# Mutations in an antibody Fv against VapC

The target was the bacterial ribonuclease VapC.

Target sequence: MRYLLDTNIVSFHIRRSSAALQRRLRRVRAGSVALSVVTEMELRYGLARDPALRIAPLVEAFLAGITILPLDSDVARAYARARAQLEAKGTPIGPLDLMIGAHALAVGATLVTSDMREFRRIQGLRVVDWTGLSGPAHRT

Starting Fv (heavy-chain residues prefixed H:, light-chain L:, each chain numbered sequentially): VH: QVQLVQSGAEVKKPGASVKVSCKASGYTITISFISWVRQAPGQGLEWMGWIMTYFALRNYAQKLQGRVTMTTDTSTSTAYMELRSLRSDDTAVYYCARDRPNKYNYIDLWGRGTLVTVSS VL: DIQMTQSPSSVSASVGDRVTITCRASQGISYKLAWYQQKPGKAPKLLIYAASSLASGVPSRFSGSGSGTDFTLTISSLQPEDFATYYCQQARNSSFTFGGGTKVEIK

The predicted pose of the binder on its target:
Amino acid sequence: MRYLLDTNIVSFHIRRSSAALQRRLRRVRAGSVALSVVTEMELRYGLARDPALRIAPLVEAFLAGITILPLDSDVARAYARARAQLEAKGTPIGPLDLMIGAHALAVGATLVTSDMREFRRIQGLRVVDWTGLSGPAHRT
Amino acid sequence: QVQLVQSGAEVKKPGASVKVSCKASGYTITISFISWVRQAPGQGLEWMGWIMTYFALRNYAQKLQGRVTMTTDTSTSTAYMELRSLRSDDTAVYYCARDRPNKYNYIDLWGRGTLVTVSS
Amino acid sequence: DIQMTQSPSSVSASVGDRVTITCRASQGISYKLAWYQQKPGKAPKLLIYAASSLASGVPSRFSGSGSGTDFTLTISSLQPEDFATYYCQQARNSSFTFGGGTKVEIK
């Protein structure tokens, strides 16, 4: 397992709004990409909020095919450490995003996100933007 | 009528590659999960992997990692399975199958099978 | 990987007999188990999905039960067309594994 996709990346992919993302996903090793169950929770909330959503069958098909990782005590430990460090620096991150970032830390995966600035605050987390929206000029 | 039509039998030598085709008719292959399953003579079923091209999703059996590639051609509604570096124990009937993309993931439609014989 | 242990490997039975086939997963798979029937020279056919749900067109003499690690396929009254090989399959986490098969033969 090498990559974890955040919720916004999944939304770009389902809506097919990034050709760069599609090209990269075609090249990665089979079985190397997963989601946090937190991302599944957010996607399923979107389905529950709008039962007539036209893309609902596509969301279900995507979730059926992709590996979804459960939360466990290793994620809880990574979350607690990352939260304490961010609060000590006065740079908090939204709680769902922090869970996703901590999940990537705990499993040793690179997080794929379009929000490079937020996730780079999490110490030790490898992040990449396969959409190109964050721009290459920003380094941490 | 919904069906999966597979390419004909093949005979190969060790070290060669084989590419089996599976044409879908009566439904849209692009958003379908297509599984490949093989069965050696007198043996049980062995799952090889699946592909879902619309989202660029693939999963291969660990034992076949590095030797197998699954693709689709959406213009012809055809799925392909390529197995490289063939060995005699790759002799089998190769099935393509439609995997249902719901919460239970089961196979509800099978091709007739393609015999691939690997012999020196 | 999740291993599926299927037993017995074969059973000899007569028309009208009750036949029971078991399948054990090496890890919990909840209800994500399917059963298939295969006759010689033919592709497999779905019988049961989600451990206990009958596929369309499958006779009610077939039933599935179990959850977690232990699963059972039962044929309540064996018919001539039921002589075949039966396979279980787990579907947890997008990776499939088949059991070794159970051949049901005429006695």

All structures and binding outcomes below were computational predictions, and none came from an experiment.

## Design 1: H:F55L

In the starting Fv, the first reference, H:F55 of CDR-H2 lay against target H13, I14, L58 and F62, with a backbone hydrogen bond to H13. Leucine was predicted to impair binding severely and was rejected. No reliable pose emerged, perhaps because the smaller side chain underfilled this hydrophobic patch in the starting loop.

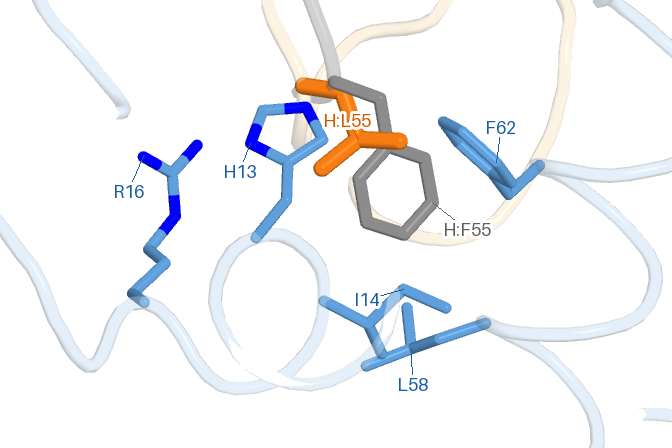
H:F55L, with the old side chain gray, the new one orange, and target H13, I14, R16, L58 and F62 blue. These views use one predicted model apiece and draw its polar contacts as dashes; the text counts only contacts that most of the models share.

## Design 2: H:M52F

H:M52, also in CDR-H2, only grazed target A61. Phenylalanine left the score essentially unchanged, and the reference stood. The ring packed on A61 and H:Y54 gained a hydrogen bond to the target I14 backbone, while H:F33 exchanged target A61 for A64. These changes may have roughly cancelled.

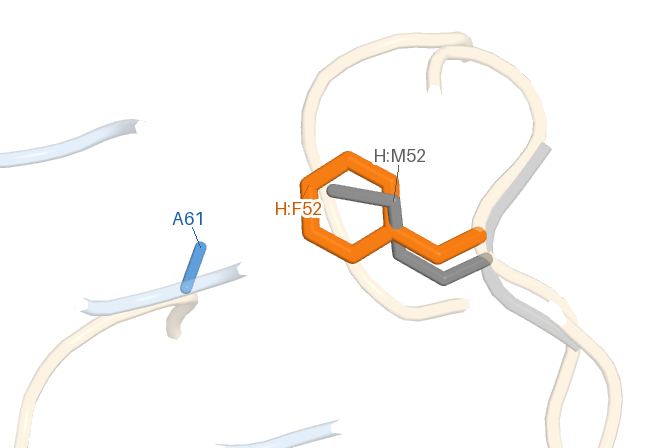
H:M52F beside target A61.

## Design 3: H:A56Y

The methyl group of H:A56 in CDR-H2 touched target L25 and R26. The tyrosine design was superior by the score and became the reference. Its ring kept both contacts and reached target H13 and Q22, and the residue hydrogen-bonded to R26. The wider coverage probably outweighed the loss of hydrogen bonds from H:R58 to the target backbone at L25 and R26.

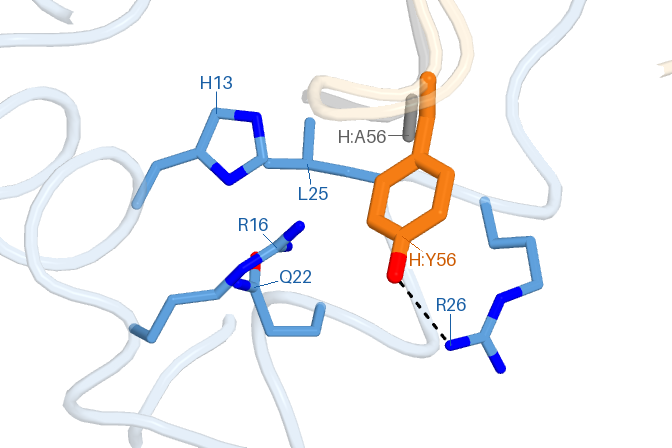
H:A56Y among target H13, R16, Q22, L25 and R26.

## Design 4: H:I31W

H:I31 in CDR-H1 made marginal contact with target L58. Tryptophan was predicted to impair binding and was dropped. It packed against L58, and H:P101 gained contact with target A61, so the contacts did not explain the decline.

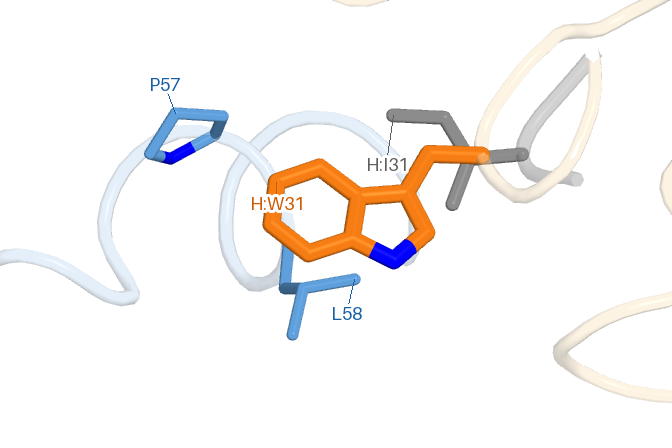
H:I31W near target P57 and L58.

## Design 5: H:Y54N and H:Y56N

Two CDR-H2 tyrosines became asparagines. H:Y54 had rested on target R16 and L58, with a backbone hydrogen bond to R16, while H:Y56 had covered target H13, Q22, L25 and R26. The pair was far inferior by the score, and both tyrosines stayed. The complex could not be modelled confidently. Short polar amides presumably could not replace the broad rings, although the blame could not be divided between them.

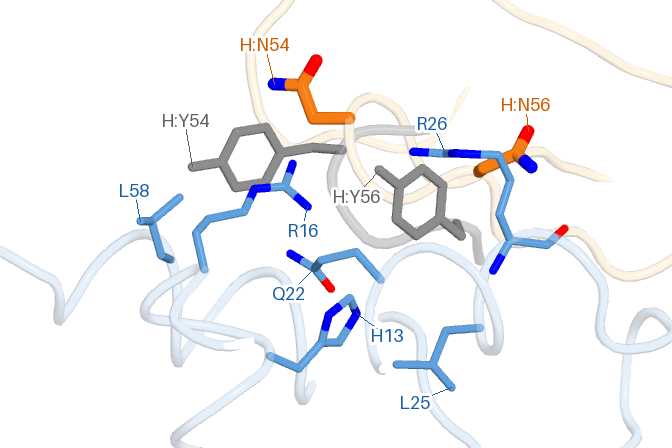
H:Y54N and H:Y56N laid onto the earlier design's pose, with target H13, R16, Q22, L25, R26 and L58.

## Design 6: H:W50S and H:M52F

In CDR-H2, H:W50 rested on target G65 and H:M52 brushed target A61. Changing them to serine and phenylalanine gave a design level with the reference, which was retained. H:S50 had no steady target contact, but H:N59 hydrogen-bonded to the G65 backbone and L:S94 packed against that glycine. H:F52 took up contact with A61 as H:F33 lost it. Neighbouring residues seemed to compensate for the missing indole.

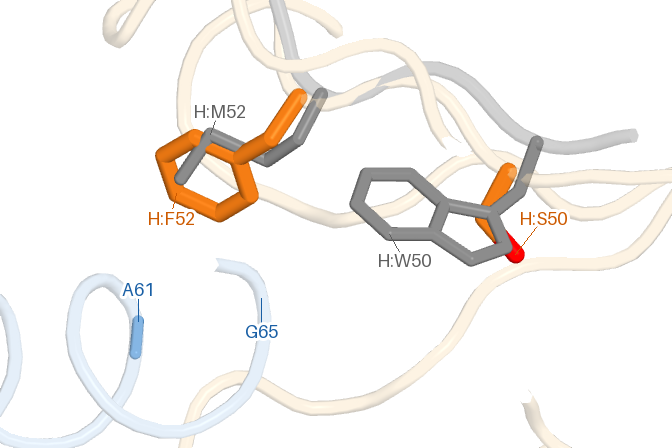
H:W50S and H:M52F with target A61 and G65.

## Design 7: H:F33L

H:F33 in CDR-H1 lay across target A61 and G65, one helical turn apart. Leucine caused a large predicted impairment of binding and was discarded. No dependable pose was found. Such small target residues leave a shallow helical face, which a flat ring probably covered better than a branched chain.

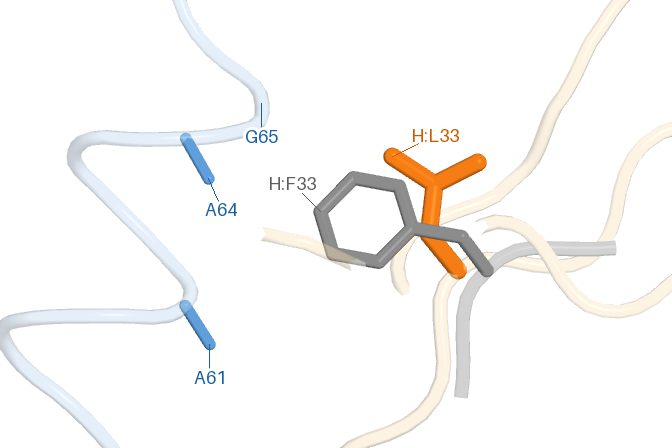
H:F33L facing target A61, A64 and G65.

## Design 8: H:F55Y

This mutation added a hydroxyl to the ring that contacted target H13, I14, L58 and F62. The design was inferior by the score, and the reference held. Tyrosine preserved those contacts and the backbone hydrogen bond to H13, while H:P101 gained target A61. The likely cost was placing a polar group in largely nonpolar surroundings without a new bonding partner.

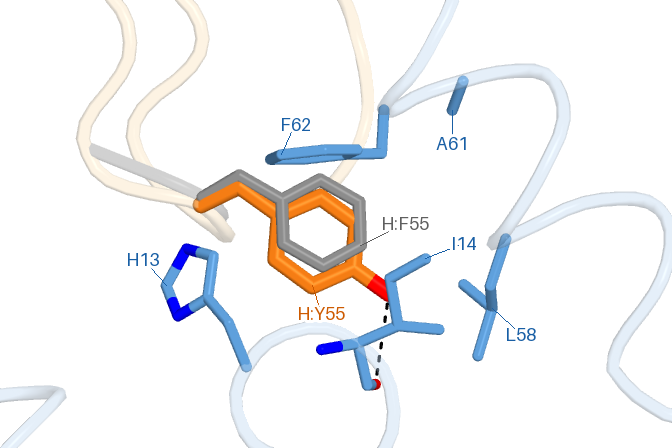
H:F55Y amid target H13, I14, L58, A61 and F62.

## Design 9: H:M52F and H:F55L

H:M52, which scarcely reached target A61, became phenylalanine, and H:F55, on target H13, I14, L58 and F62, became leucine. Together the mutations were predicted to improve binding, and both entered the reference.

H:F52 now packed on target L58 and A61. H:L55 met A61 and F62 and kept the backbone hydrogen bond to H13, and H:Y54 gained a hydrogen bond to the target I14 backbone. Singly, H:M52F had been neutral and H:F55L very damaging. The new ring may have taken over L58 while the smaller leucine made room for it. However, the single mutations were made before H:Y56 was present, so that tyrosine may also have helped leucine to be tolerated.

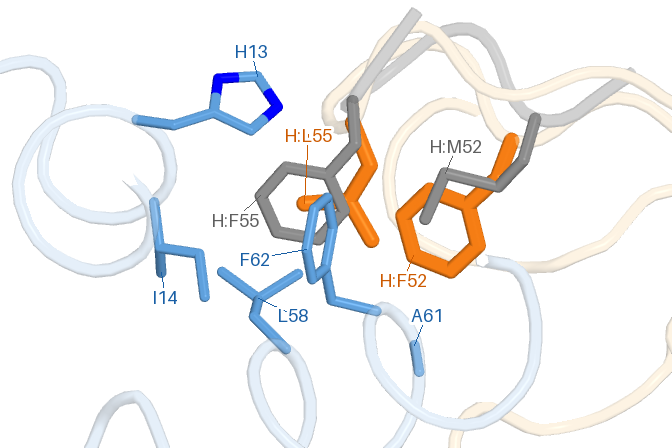
H:M52F and H:F55L against target H13, I14, L58, A61 and F62.

## Design 10: H:L55S

Serine replaced the leucine that sat on target A61 and F62. By the score the design was greatly inferior, so leucine remained. Its binding geometry was left uncertain. Serine could offer the same backbone hydrogen bond, which suggested that the position also needed a nonpolar side chain.

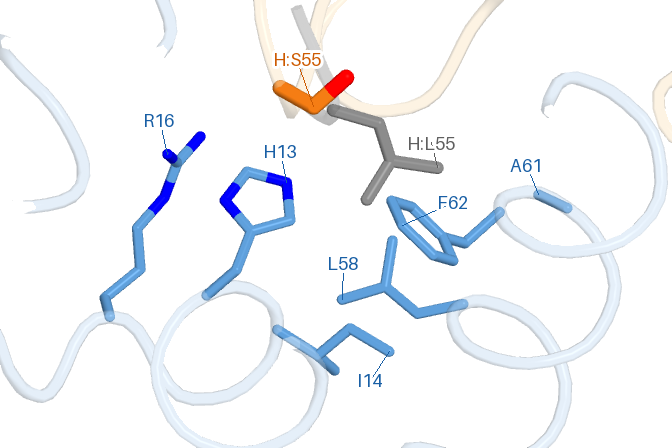
H:L55S with target H13, I14, R16, L58, A61 and F62.

## Design 11: H:Y56A

H:Y56, which spanned target H13, Q22, L25 and R26 and hydrogen-bonded to R26, was returned to alanine. The reversion impaired predicted binding and was not kept. Only the packing on L25 and R26 survived, indicating that the reach of tyrosine probably still mattered in the remodelled loop.

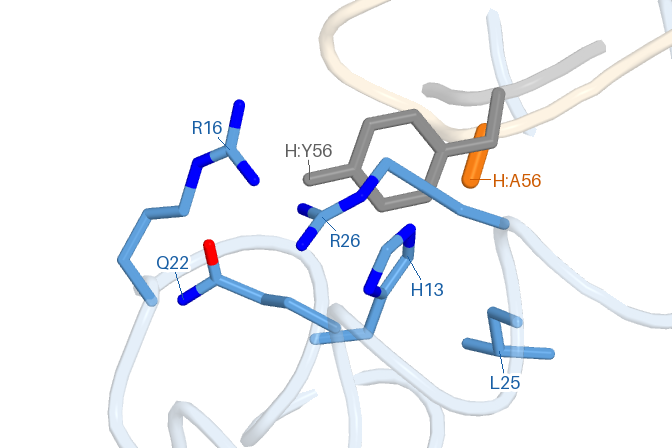
H:Y56A beside target H13, R16, Q22, L25 and R26.

## Design 12: H:L55T and H:K103M

H:L55 packed on target A61 and F62, whereas H:K103 in CDR-H3 only skimmed target E60. With threonine and methionine in their places, predicted binding was sharply impaired, and neither was adopted. The model yielded no trustworthy pose. By analogy with serine, the small polar threonine was the likelier cause, but removing a positive charge near E60 could also have contributed.

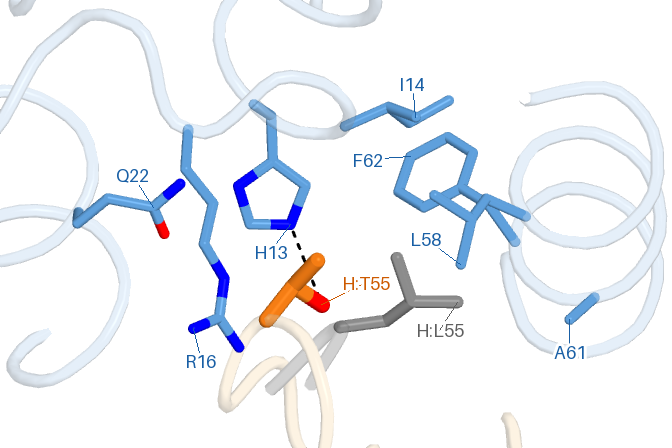
H:L55T among target H13, I14, R16, Q22, L58, A61 and F62.

## Design 13: H:I34M and H:W50S

H:I34 in CDR-H1 had no persistent target contact, and H:W50 lay on target G65. The design with methionine and serine proved superior by the score and became the reference. Neither new side chain steadily touched the target, but H:N59 gained a hydrogen bond to the G65 backbone. Removing the indole may have allowed that approach. The same bond had brought no net gain in design 6, however, so an indirect effect of methionine or of the altered background remained possible.

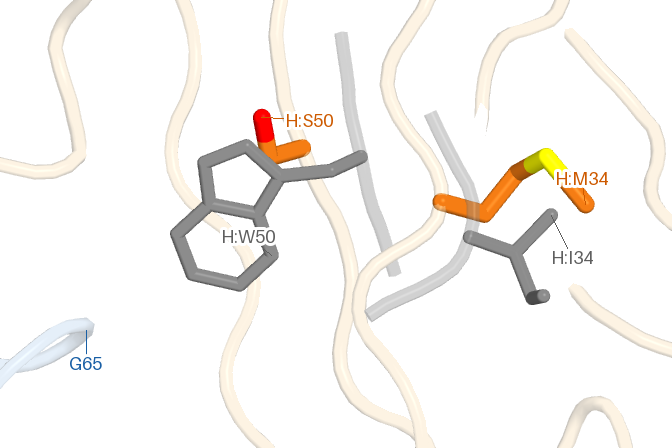
H:I34M and H:W50S with target G65.

## Design 14: H:R58Y

By this stage H:R58 in CDR-H2 made only glancing contact with target R26, V28, A30 and G31. Tyrosine was predicted to improve binding and was carried forward. It merely grazed A30, so the contacts did not account for the gain. One possibility was relief of repulsion between a poorly anchored arginine and this arginine-rich stretch of the target.

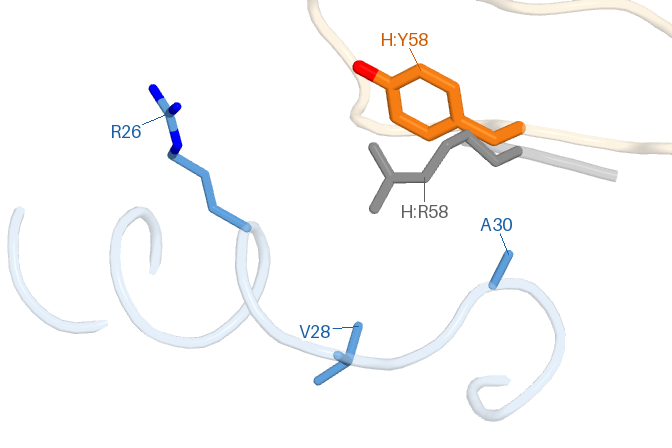
H:R58Y near target R26, V28 and A30.

## Design 15: H:F33L

Leucine again replaced H:F33 over target A61 and G65, now with H:S50 and H:F52 present. The result was far inferior by the score, and phenylalanine was retained. Once more no credible pose was obtained, suggesting that the remodelled CDR-H2 had not relieved the need for a ring here.

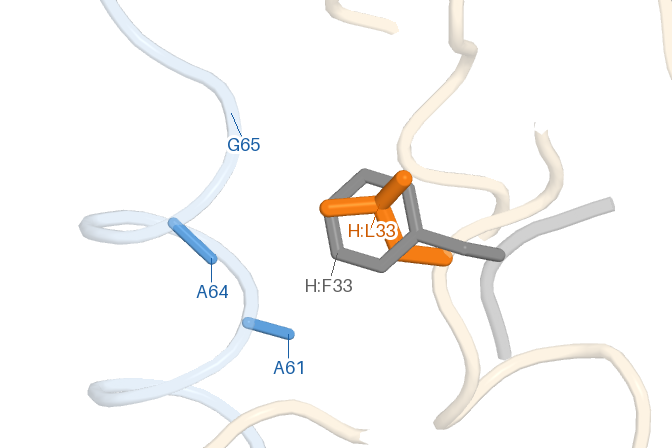
H:F33L alongside target A61, A64 and G65.

## The best design and what the predictions favored

Design 14 was the best overall and far superior to the start by the score. It carried H:I34M, H:W50S, H:M52F, H:F55L, H:A56Y and H:R58Y, and its interface was predicted with confidence.

Final sequence: VH: QVQLVQSGAEVKKPGASVKVSCKASGYTITISFMSWVRQAPGQGLEWMGSIFTYLYLYNYAQKLQGRVTMTTDTSTSTAYMELRSLRSDDTAVYYCARDRPNKYNYIDLWGRGTLVTVSS VL: DIQMTQSPSSVSASVGDRVTITCRASQGISYKLAWYQQKPGKAPKLLIYAASSLASGVPSRFSGSGSGTDFTLTISSLQPEDFATYYCQQARNSSFTFGGGTKVEIK

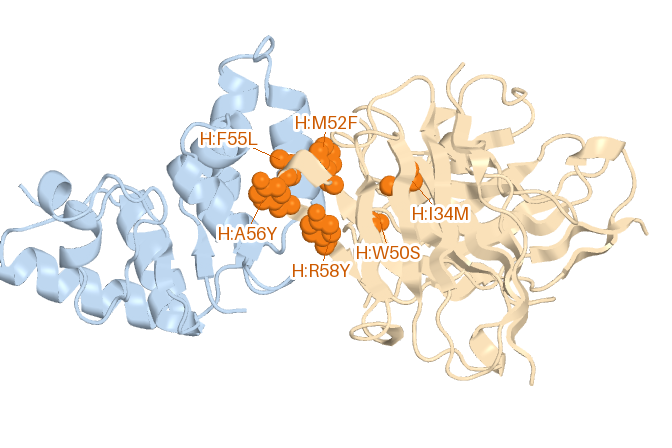
The final complex, with the target pale blue, the binder pale orange and side chains that differ from the start as orange spheres.

The predictions favored aromatic and aliphatic heavy-chain residues laid across the target's helices, chiefly from CDR-H2. Target A61 and G65 called for the ring of H:F33, and target H13, Q22, L25 and R26 for the reach of H:Y56. The patch around target L58, A61 and F62 was best served by H:F52 and H:L55 together, with H:L57 continuing onto F62, G65 and I66.

Hydrogen bonds to the target backbone accompanied this packing: H:Y54 to I14, H:N59 to G65 and H:Y104 to P57. H:Y54 also covered target R16 and L58, and H:Y104 target E60, A61 and A64, although none of these bonding residues was tested alone. At the margin, tyrosine was preferred to arginine at H:58, and H:M34 and H:S50 were favored as a pair.

The predictions disfavored polar side chains at H:55, leucine there in the otherwise unchanged starting loop, leucine at H:33, tryptophan at H:31, alanine at H:56, and asparagines at H:54 and H:56 together. Added contacts did not by themselves ensure better predicted binding, and neighbouring side chains were best judged in combination.